Target, the acyl-CoA thioester hydrolase YbgC from the PVC group: MSEPKRITLAYRVPYADTDQMHVVYYANYLTLFERGRNELMRACGITYRELEAGGHALPVLEAHVQYHAPATYDDLLEIVAWCDSFKGVRLKIACEVRRDGRLLAEGYTVHAHVDSRTLRPVRPAAAFLAALGCLAGPAAEPPP

Starting design, a 64-residue minibinder: GPPPALEVEAELWDGKTVIVKSNSAEKAVEEVIKEAGRNGGELTIAVKGNYSLFRQFHELLLKQ

The site combines a strand edge with a neighbouring helix and loops. The binder's third strand pairs with the target backbone at Leu61, Ala63, Val65 and Tyr67. Its second helix lies across target residues from Tyr25 to Thr31 and reaches a hydrophobic patch around target Pro59, Val60 and Leu119. All structures and binding effects described here are computational predictions, not experimental observations.

Round 1 gives the starting design aspartate in place of Ala46 and tyrosine in place of Arg55. Predicted binding is much weaker. Binder Ala46 only grazes target Leu61 and Glu62 from the pairing strand, while Arg55, on the second helix, has no stable partner. The variant cannot be placed reliably on the target. Repulsion between the aspartate and target Glu62 is plausible, but the two changes are not separated.

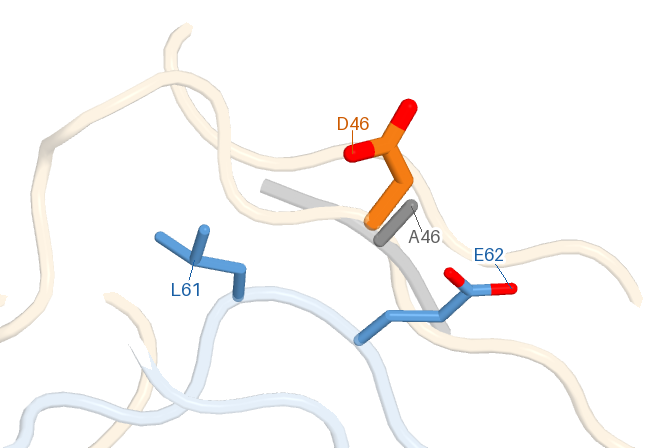
Aspartate (orange) in place of binder Ala46 (gray), with target Leu61 and Glu62 in blue. Dashes in these pictures mark polar contacts in a single prediction; some don't hold up in repeat predictions, and the text doesn't count them.

Round 2 puts lysine in place of Trp13 and leucine in place of His58, for a large predicted loss. In the baseline, the binder's loop residue Trp13 rests on target Tyr67 and His68. Binder His58 lies against target Leu30 and Thr31 and hydrogen-bonds to the backbone of Ala27. No dependable pose emerges, and losing either the broad indole surface or the hydrogen bond could be responsible.

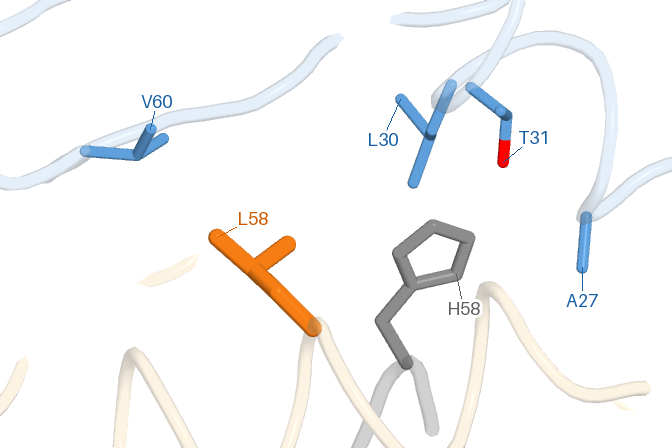
Leucine in place of binder His58, with target Ala27, Leu30, Thr31 and Val60.

In round 3, proline in place of Arg38 is predicted to be strongly deleterious. The arginine reaches from a binder loop to target Tyr25, whereas the variant finds no settled position. Proline lacks that reach and restricts the backbone, so it may distort the loop leading into the pairing strand.

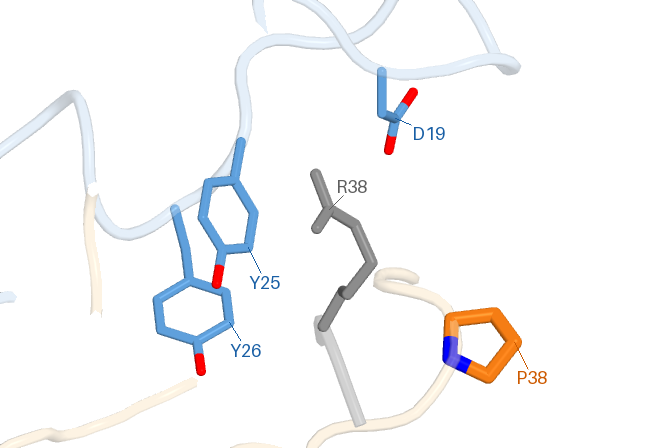
Proline in place of binder Arg38, overlaid on the baseline pose near target Asp19, Tyr25 and Tyr26.

Round 4 combines phenylalanine in place of Asn39 with valine in place of His58. Predicted binding is greatly reduced. The binder's loop asparagine only brushes target Tyr26, and the new pose is too uncertain to read. Valine cannot reproduce the histidine's hydrogen bond to target Ala27 and suits a helix poorly, though the bulky phenylalanine could also contribute.

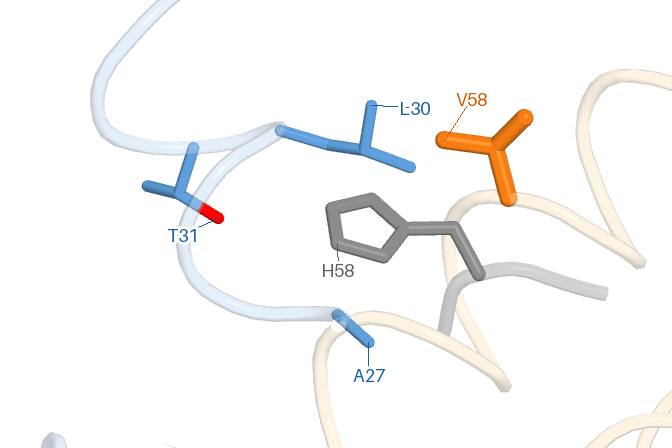
Valine in place of binder His58, with target Ala27, Leu30 and Thr31.

Round 5 puts phenylalanine in place of Val32 and arginine in place of Ala46. Predicted binding is much stronger. Where alanine offered little, Arg46 lies along target Glu62 and forms a salt bridge with it. Binder Thr44 also gains contact with target Glu62 and a hydrogen bond to target His64. Position 32, on the binder's first helix, only skims target Tyr26 with either side chain, so the charge pairing is the likelier explanation, although it is not isolated. Both changes enter the baseline.

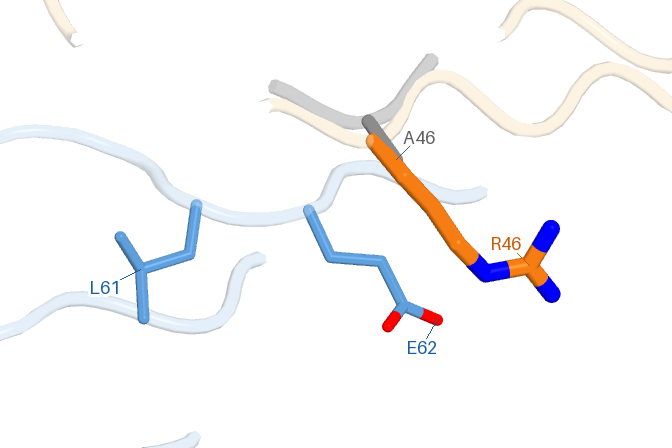
Arginine in place of binder Ala46, with target Leu61 and Glu62.

With lysine in place of Thr44, round 6 gives a large predicted loss. This strand residue trades its hydrogen bond to target His64 for simple packing and gains a salt bridge to target Glu62. That glutamate already pairs with binder Arg46 in the baseline, so a second long, positive side chain on the same face of the strand may crowd or compete with the first.

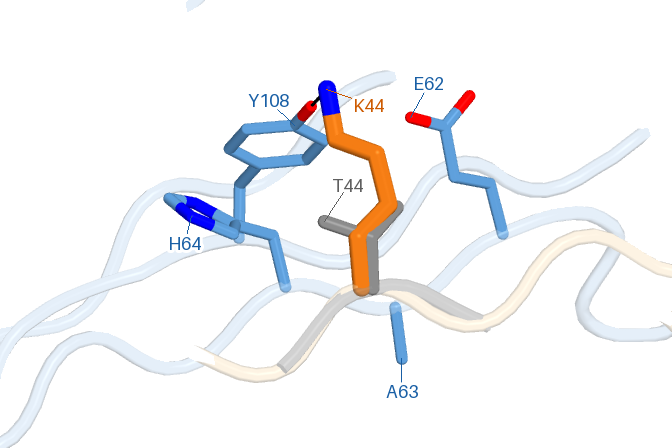
Lysine in place of binder Thr44, with target Glu62, Ala63, His64 and Tyr108.

Round 7 has phenylalanine in place of Tyr51 and valine in place of Phe54, and predicted binding is far weaker. In the baseline, these rings of the second helix cover hydrophobic surface: Tyr51 on target Pro59, Leu61 and Leu119, and Phe54 on target Val60 and Ala63. The variant has no trustworthy pose. Valine may be too small to replace a ring, but this round alone cannot assign the loss.

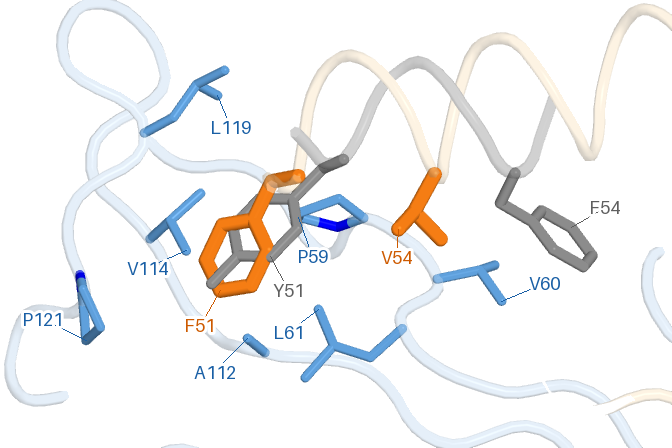
Phenylalanine in place of binder Tyr51 and valine in place of Phe54, near target Pro59, Val60, Leu61 and Leu119.

In round 8, tyrosine in place of both Gly41 and Arg55 leaves predicted binding sharply reduced. Binder Gly41 pairs with the backbone of target Tyr67, whereas Tyr41 instead packs against and hydrogen-bonds to target Tyr26. Binder position 55 swaps the baseline's salt bridge to target Glu34 for contact with target Val60, and binder His58 loses a hydrogen bond to target Thr31. The new ring contacts apparently do not repay the polar ones given up.

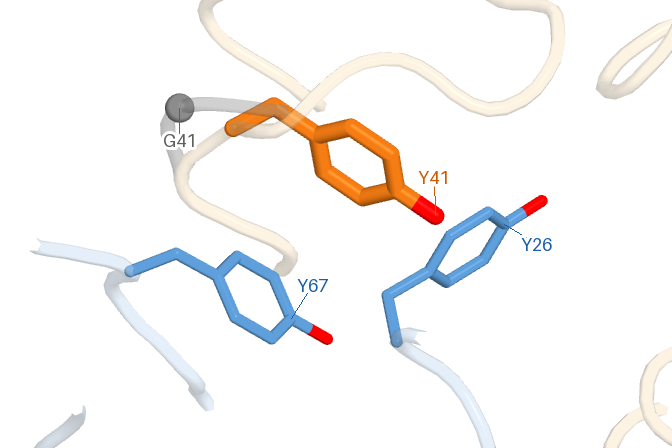
Tyrosine in place of binder Gly41, with target Tyr26 and Tyr67.

Round 9 puts tyrosine in place of Arg38 and leucine in place of His58. The pair is predicted to be highly deleterious. Binder Arg38 rests on target Tyr25 in the baseline, and His58 hydrogen-bonds to target Ala27 and Thr31, which a leucine side chain cannot do. As in rounds 2 and 4, the variant cannot be positioned with confidence. That pattern points to the histidine, though each case includes a second change.

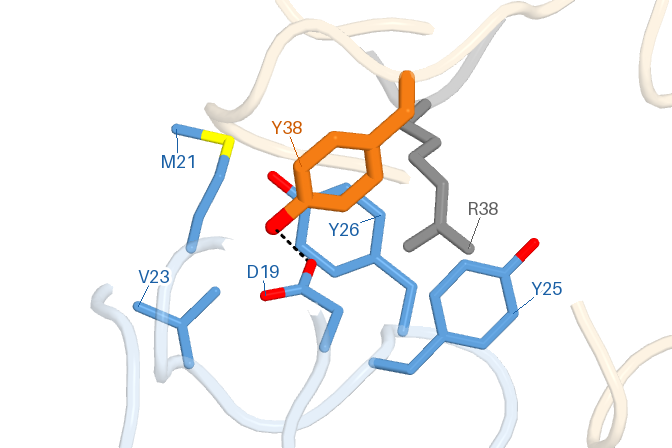
Tyrosine in place of binder Arg38, near target Asp19, Met21, Tyr25 and Tyr26.

Tyrosine in place of Leu43 and histidine in place of Arg46 bring a large predicted loss in round 10. Binder Leu43 sits against target Tyr26 and pairs with the backbone of Val65. Tyr43 pairs with target Tyr67 instead, and binder Gly41 loses its bond there, which suggests that the strand has slipped. His46 still reaches target Glu62, but with a hydrogen bond rather than a salt bridge. Either effect could matter.

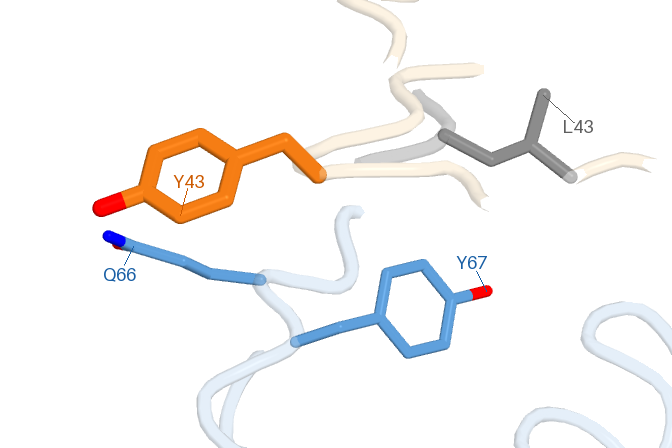
Tyrosine in place of binder Leu43, with the baseline overlaid on the new pose beside target Gln66 and Tyr67.

Round 11 puts serine in place of Thr44 and phenylalanine in place of Tyr51. Predicted binding is essentially unchanged. The pose nevertheless moves: binder position 44 leaves target Glu62 and His64 for Gln66, and binder Leu43 takes over the backbone bond to target Tyr67. Phe51 keeps the tyrosine's partners and adds target Val60, Ala112 and Val114. This wider hydrophobic contact may offset what the strand gives up. Neither change is kept.

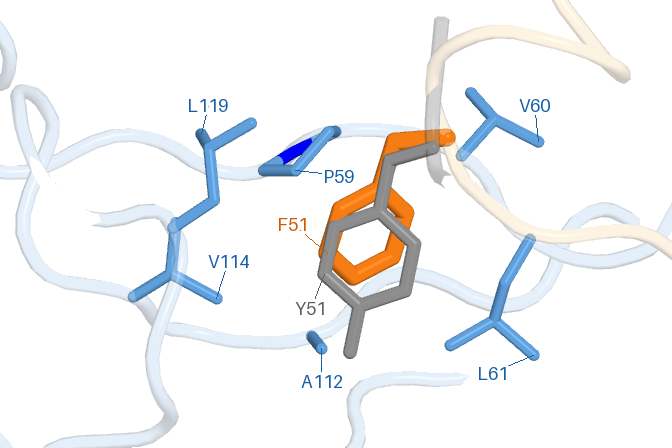
Phenylalanine in place of binder Tyr51, with target Pro59, Val60, Leu61, Ala112, Val114 and Leu119.

In round 12, phenylalanine in place of Tyr51 with tyrosine in place of Arg55 is predicted to be about neutral. Phe51 still covers target Pro59, Leu61 and Leu119, while Tyr55 loses the salt bridge to target Glu34 and finds no lasting partner. Neither the hydroxyl at 51 nor that bridge seems essential, although new hydrogen bonds from binder Trp13, Gly41 and Leu43 may compensate. The baseline stays as it is.

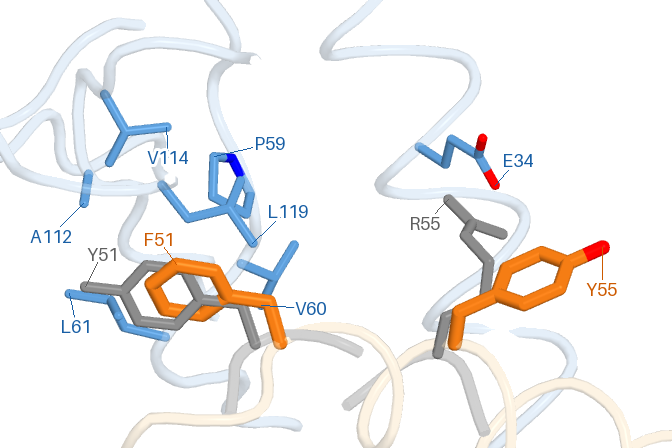
Phenylalanine in place of binder Tyr51 and tyrosine in place of Arg55, near target Glu34, Pro59, Leu61 and Leu119.

Round 13 tests isoleucine in place of Phe54, and predicted binding is much weaker. The baseline ring lies on target Val60 and Ala63, and without it no reliable pose is found. Since isoleucine is also hydrophobic, the site probably needs the ring's size and flat shape, which would fit the valine result in round 7.

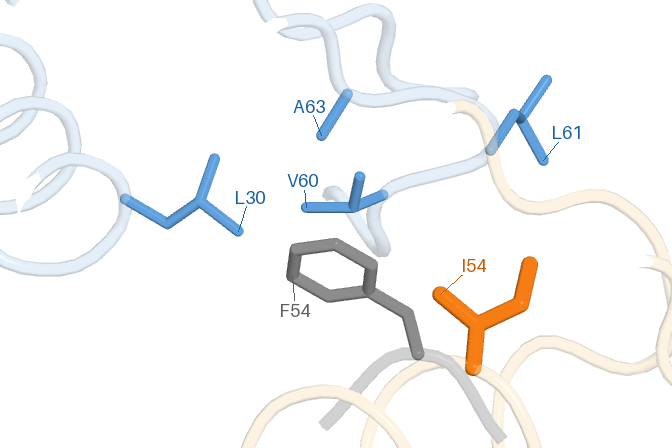
Isoleucine in place of binder Phe54, overlaid on the baseline pose near target Leu30, Val60, Leu61 and Ala63.

Round 14 puts lysine in place of Gly41 and histidine in place of the binder's Gln64. Predicted binding is improved. Lys41 retains the backbone bond to target Tyr67 that Tyr41 lacked in round 8. The binder's terminal residue only grazes target Tyr25 before and after, and binder His58 loses its hydrogen bond to target Thr31. These contacts do not explain the gain or show which change supplies it. Both are carried forward.

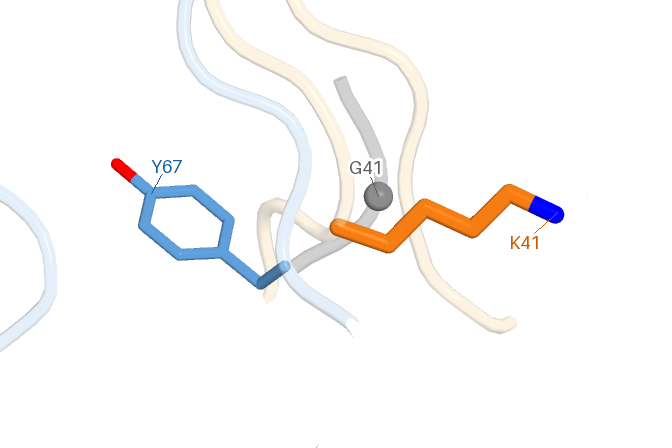
Lysine in place of binder Gly41, with target Tyr67.

In round 15, tryptophan in place of Arg46 produces a large predicted loss. The indole still touches target Glu62 but cannot form the salt bridge. Nearby contacts also rearrange, and binder Thr44 loses its hydrogen bond to target His64. As a single change, this supports the idea that the position needs positive charge more than bulk.

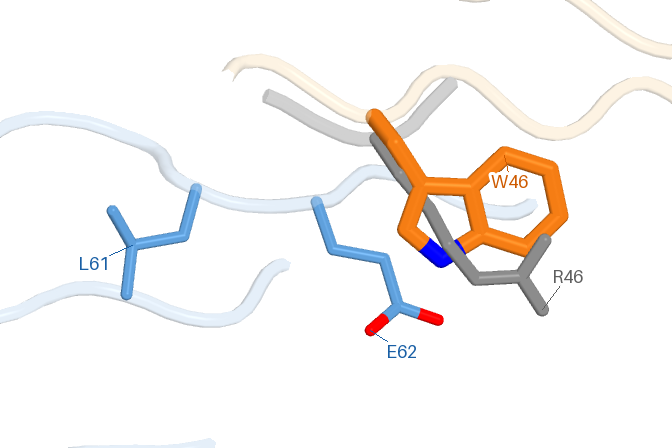
Tryptophan in place of binder Arg46, with target Leu61 and Glu62.

In round 16, valine in place of Gly40 is predicted to be beneficial. The glycine, in the binder loop just before the pairing strand, hardly reaches target Tyr26 and Tyr67, whereas valine nestles against both. A compact hydrophobic side chain probably fills space left open beside those rings. Val40 joins the baseline.

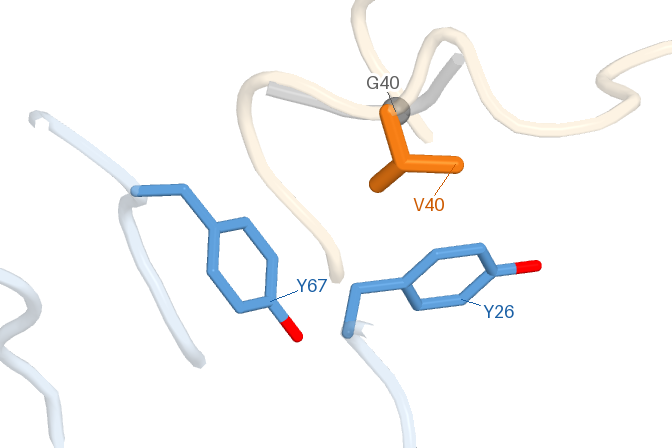
Valine in place of binder Gly40, with target Tyr26 and Tyr67.

Lysine in place of Arg38 leaves predicted binding about unchanged in round 17. In this baseline the arginine forms a salt bridge with target Asp19, while lysine lies against target Tyr25 instead. A long, flexible, positive side chain seems to serve in either arrangement. The baseline keeps arginine.

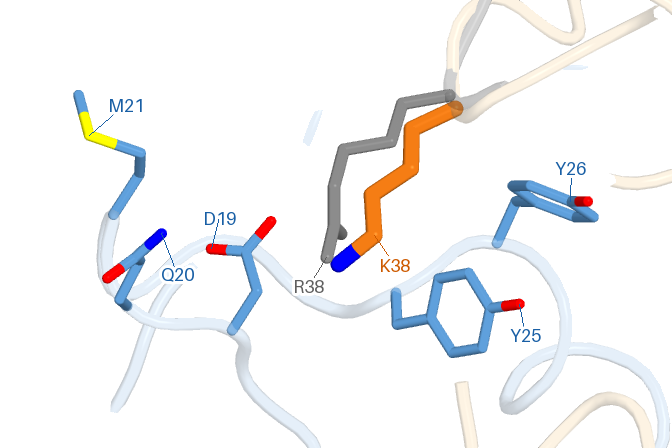
Lysine in place of binder Arg38, near target Asp19, Tyr25 and Tyr26.

Round 18 puts histidine in place of Arg38 and lysine in place of Leu43. Predicted binding is greatly reduced. His38 loses the bridge to target Asp19 and only brushes Tyr25 and Tyr26. Lys43 leaves target Tyr26, and its backbone partner switches from target Val65 to Tyr67. As the binder moves, its Val40 comes away from target Tyr26 and Tyr67. A charge may be poorly tolerated where leucine packed, though the histidine could share the blame.

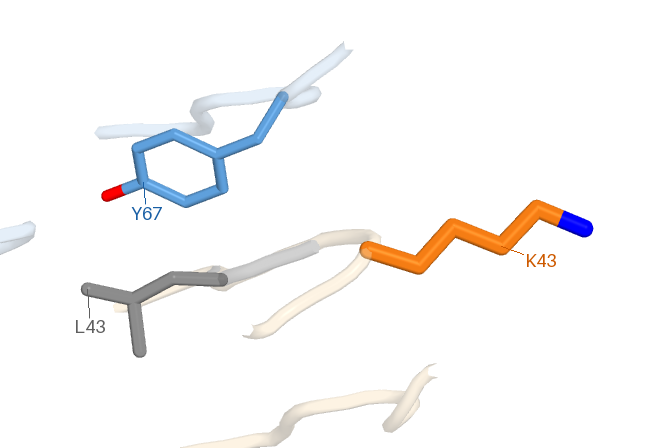
Lysine in place of binder Leu43, with the baseline overlaid on the new pose beside target Tyr67.

The best design overall is the baseline from round 16: GPPPALEVEAELWDGKTVIVKSNSAEKAVEEFIKEAGRNVKELTIRVKGNYSLFRQFHELLLKH

It has phenylalanine in place of Val32, valine in place of Gly40, lysine in place of Gly41, arginine in place of Ala46 and histidine in place of Gln64. Predicted binding is much stronger than for the starting design. The interface is modelled with confidence, and binder Phe32 now rests against target Tyr26.

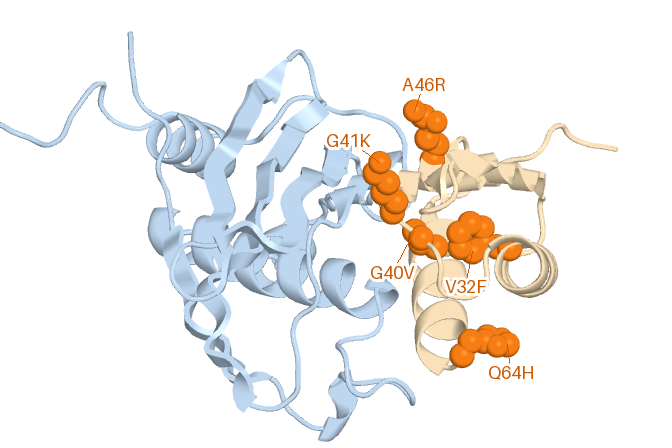
The whole final complex, with the target in pale blue, the binder in pale orange and side chains that differ from the start as orange spheres.

Against this target, the predictions favor a binder strand whose positions 41, 43, 45 and 47 pair with the backbone of target Tyr67, Val65, Ala63 and Leu61. Along it, they favor arginine at 46 to meet target Glu62, a small hydroxyl-bearing residue at 44, and leucine at 43 against target Tyr26, with lysine acceptable at 41. In the preceding binder loop, valine at 40 suits target Tyr26 and Tyr67, and either arginine or lysine serves at 38.

On the binder's second helix, the preferred residues are tyrosine or phenylalanine at 51 and phenylalanine at 54 for the hydrophobic patch, and probably histidine at 58 for its hydrogen bond to target Ala27. Binder Trp13, Leu61 and Leu62 add further packing, though none is tested alone.

The clearest changes to avoid in the binder are proline at 38, lysine at 44, tryptophan at 46 and isoleucine at 54, each a large predicted loss by itself. Evidence from paired changes also argues against tyrosine at 41, tyrosine or lysine at 43, aspartate or histidine at 46, valine at 54 and aliphatic side chains at 58.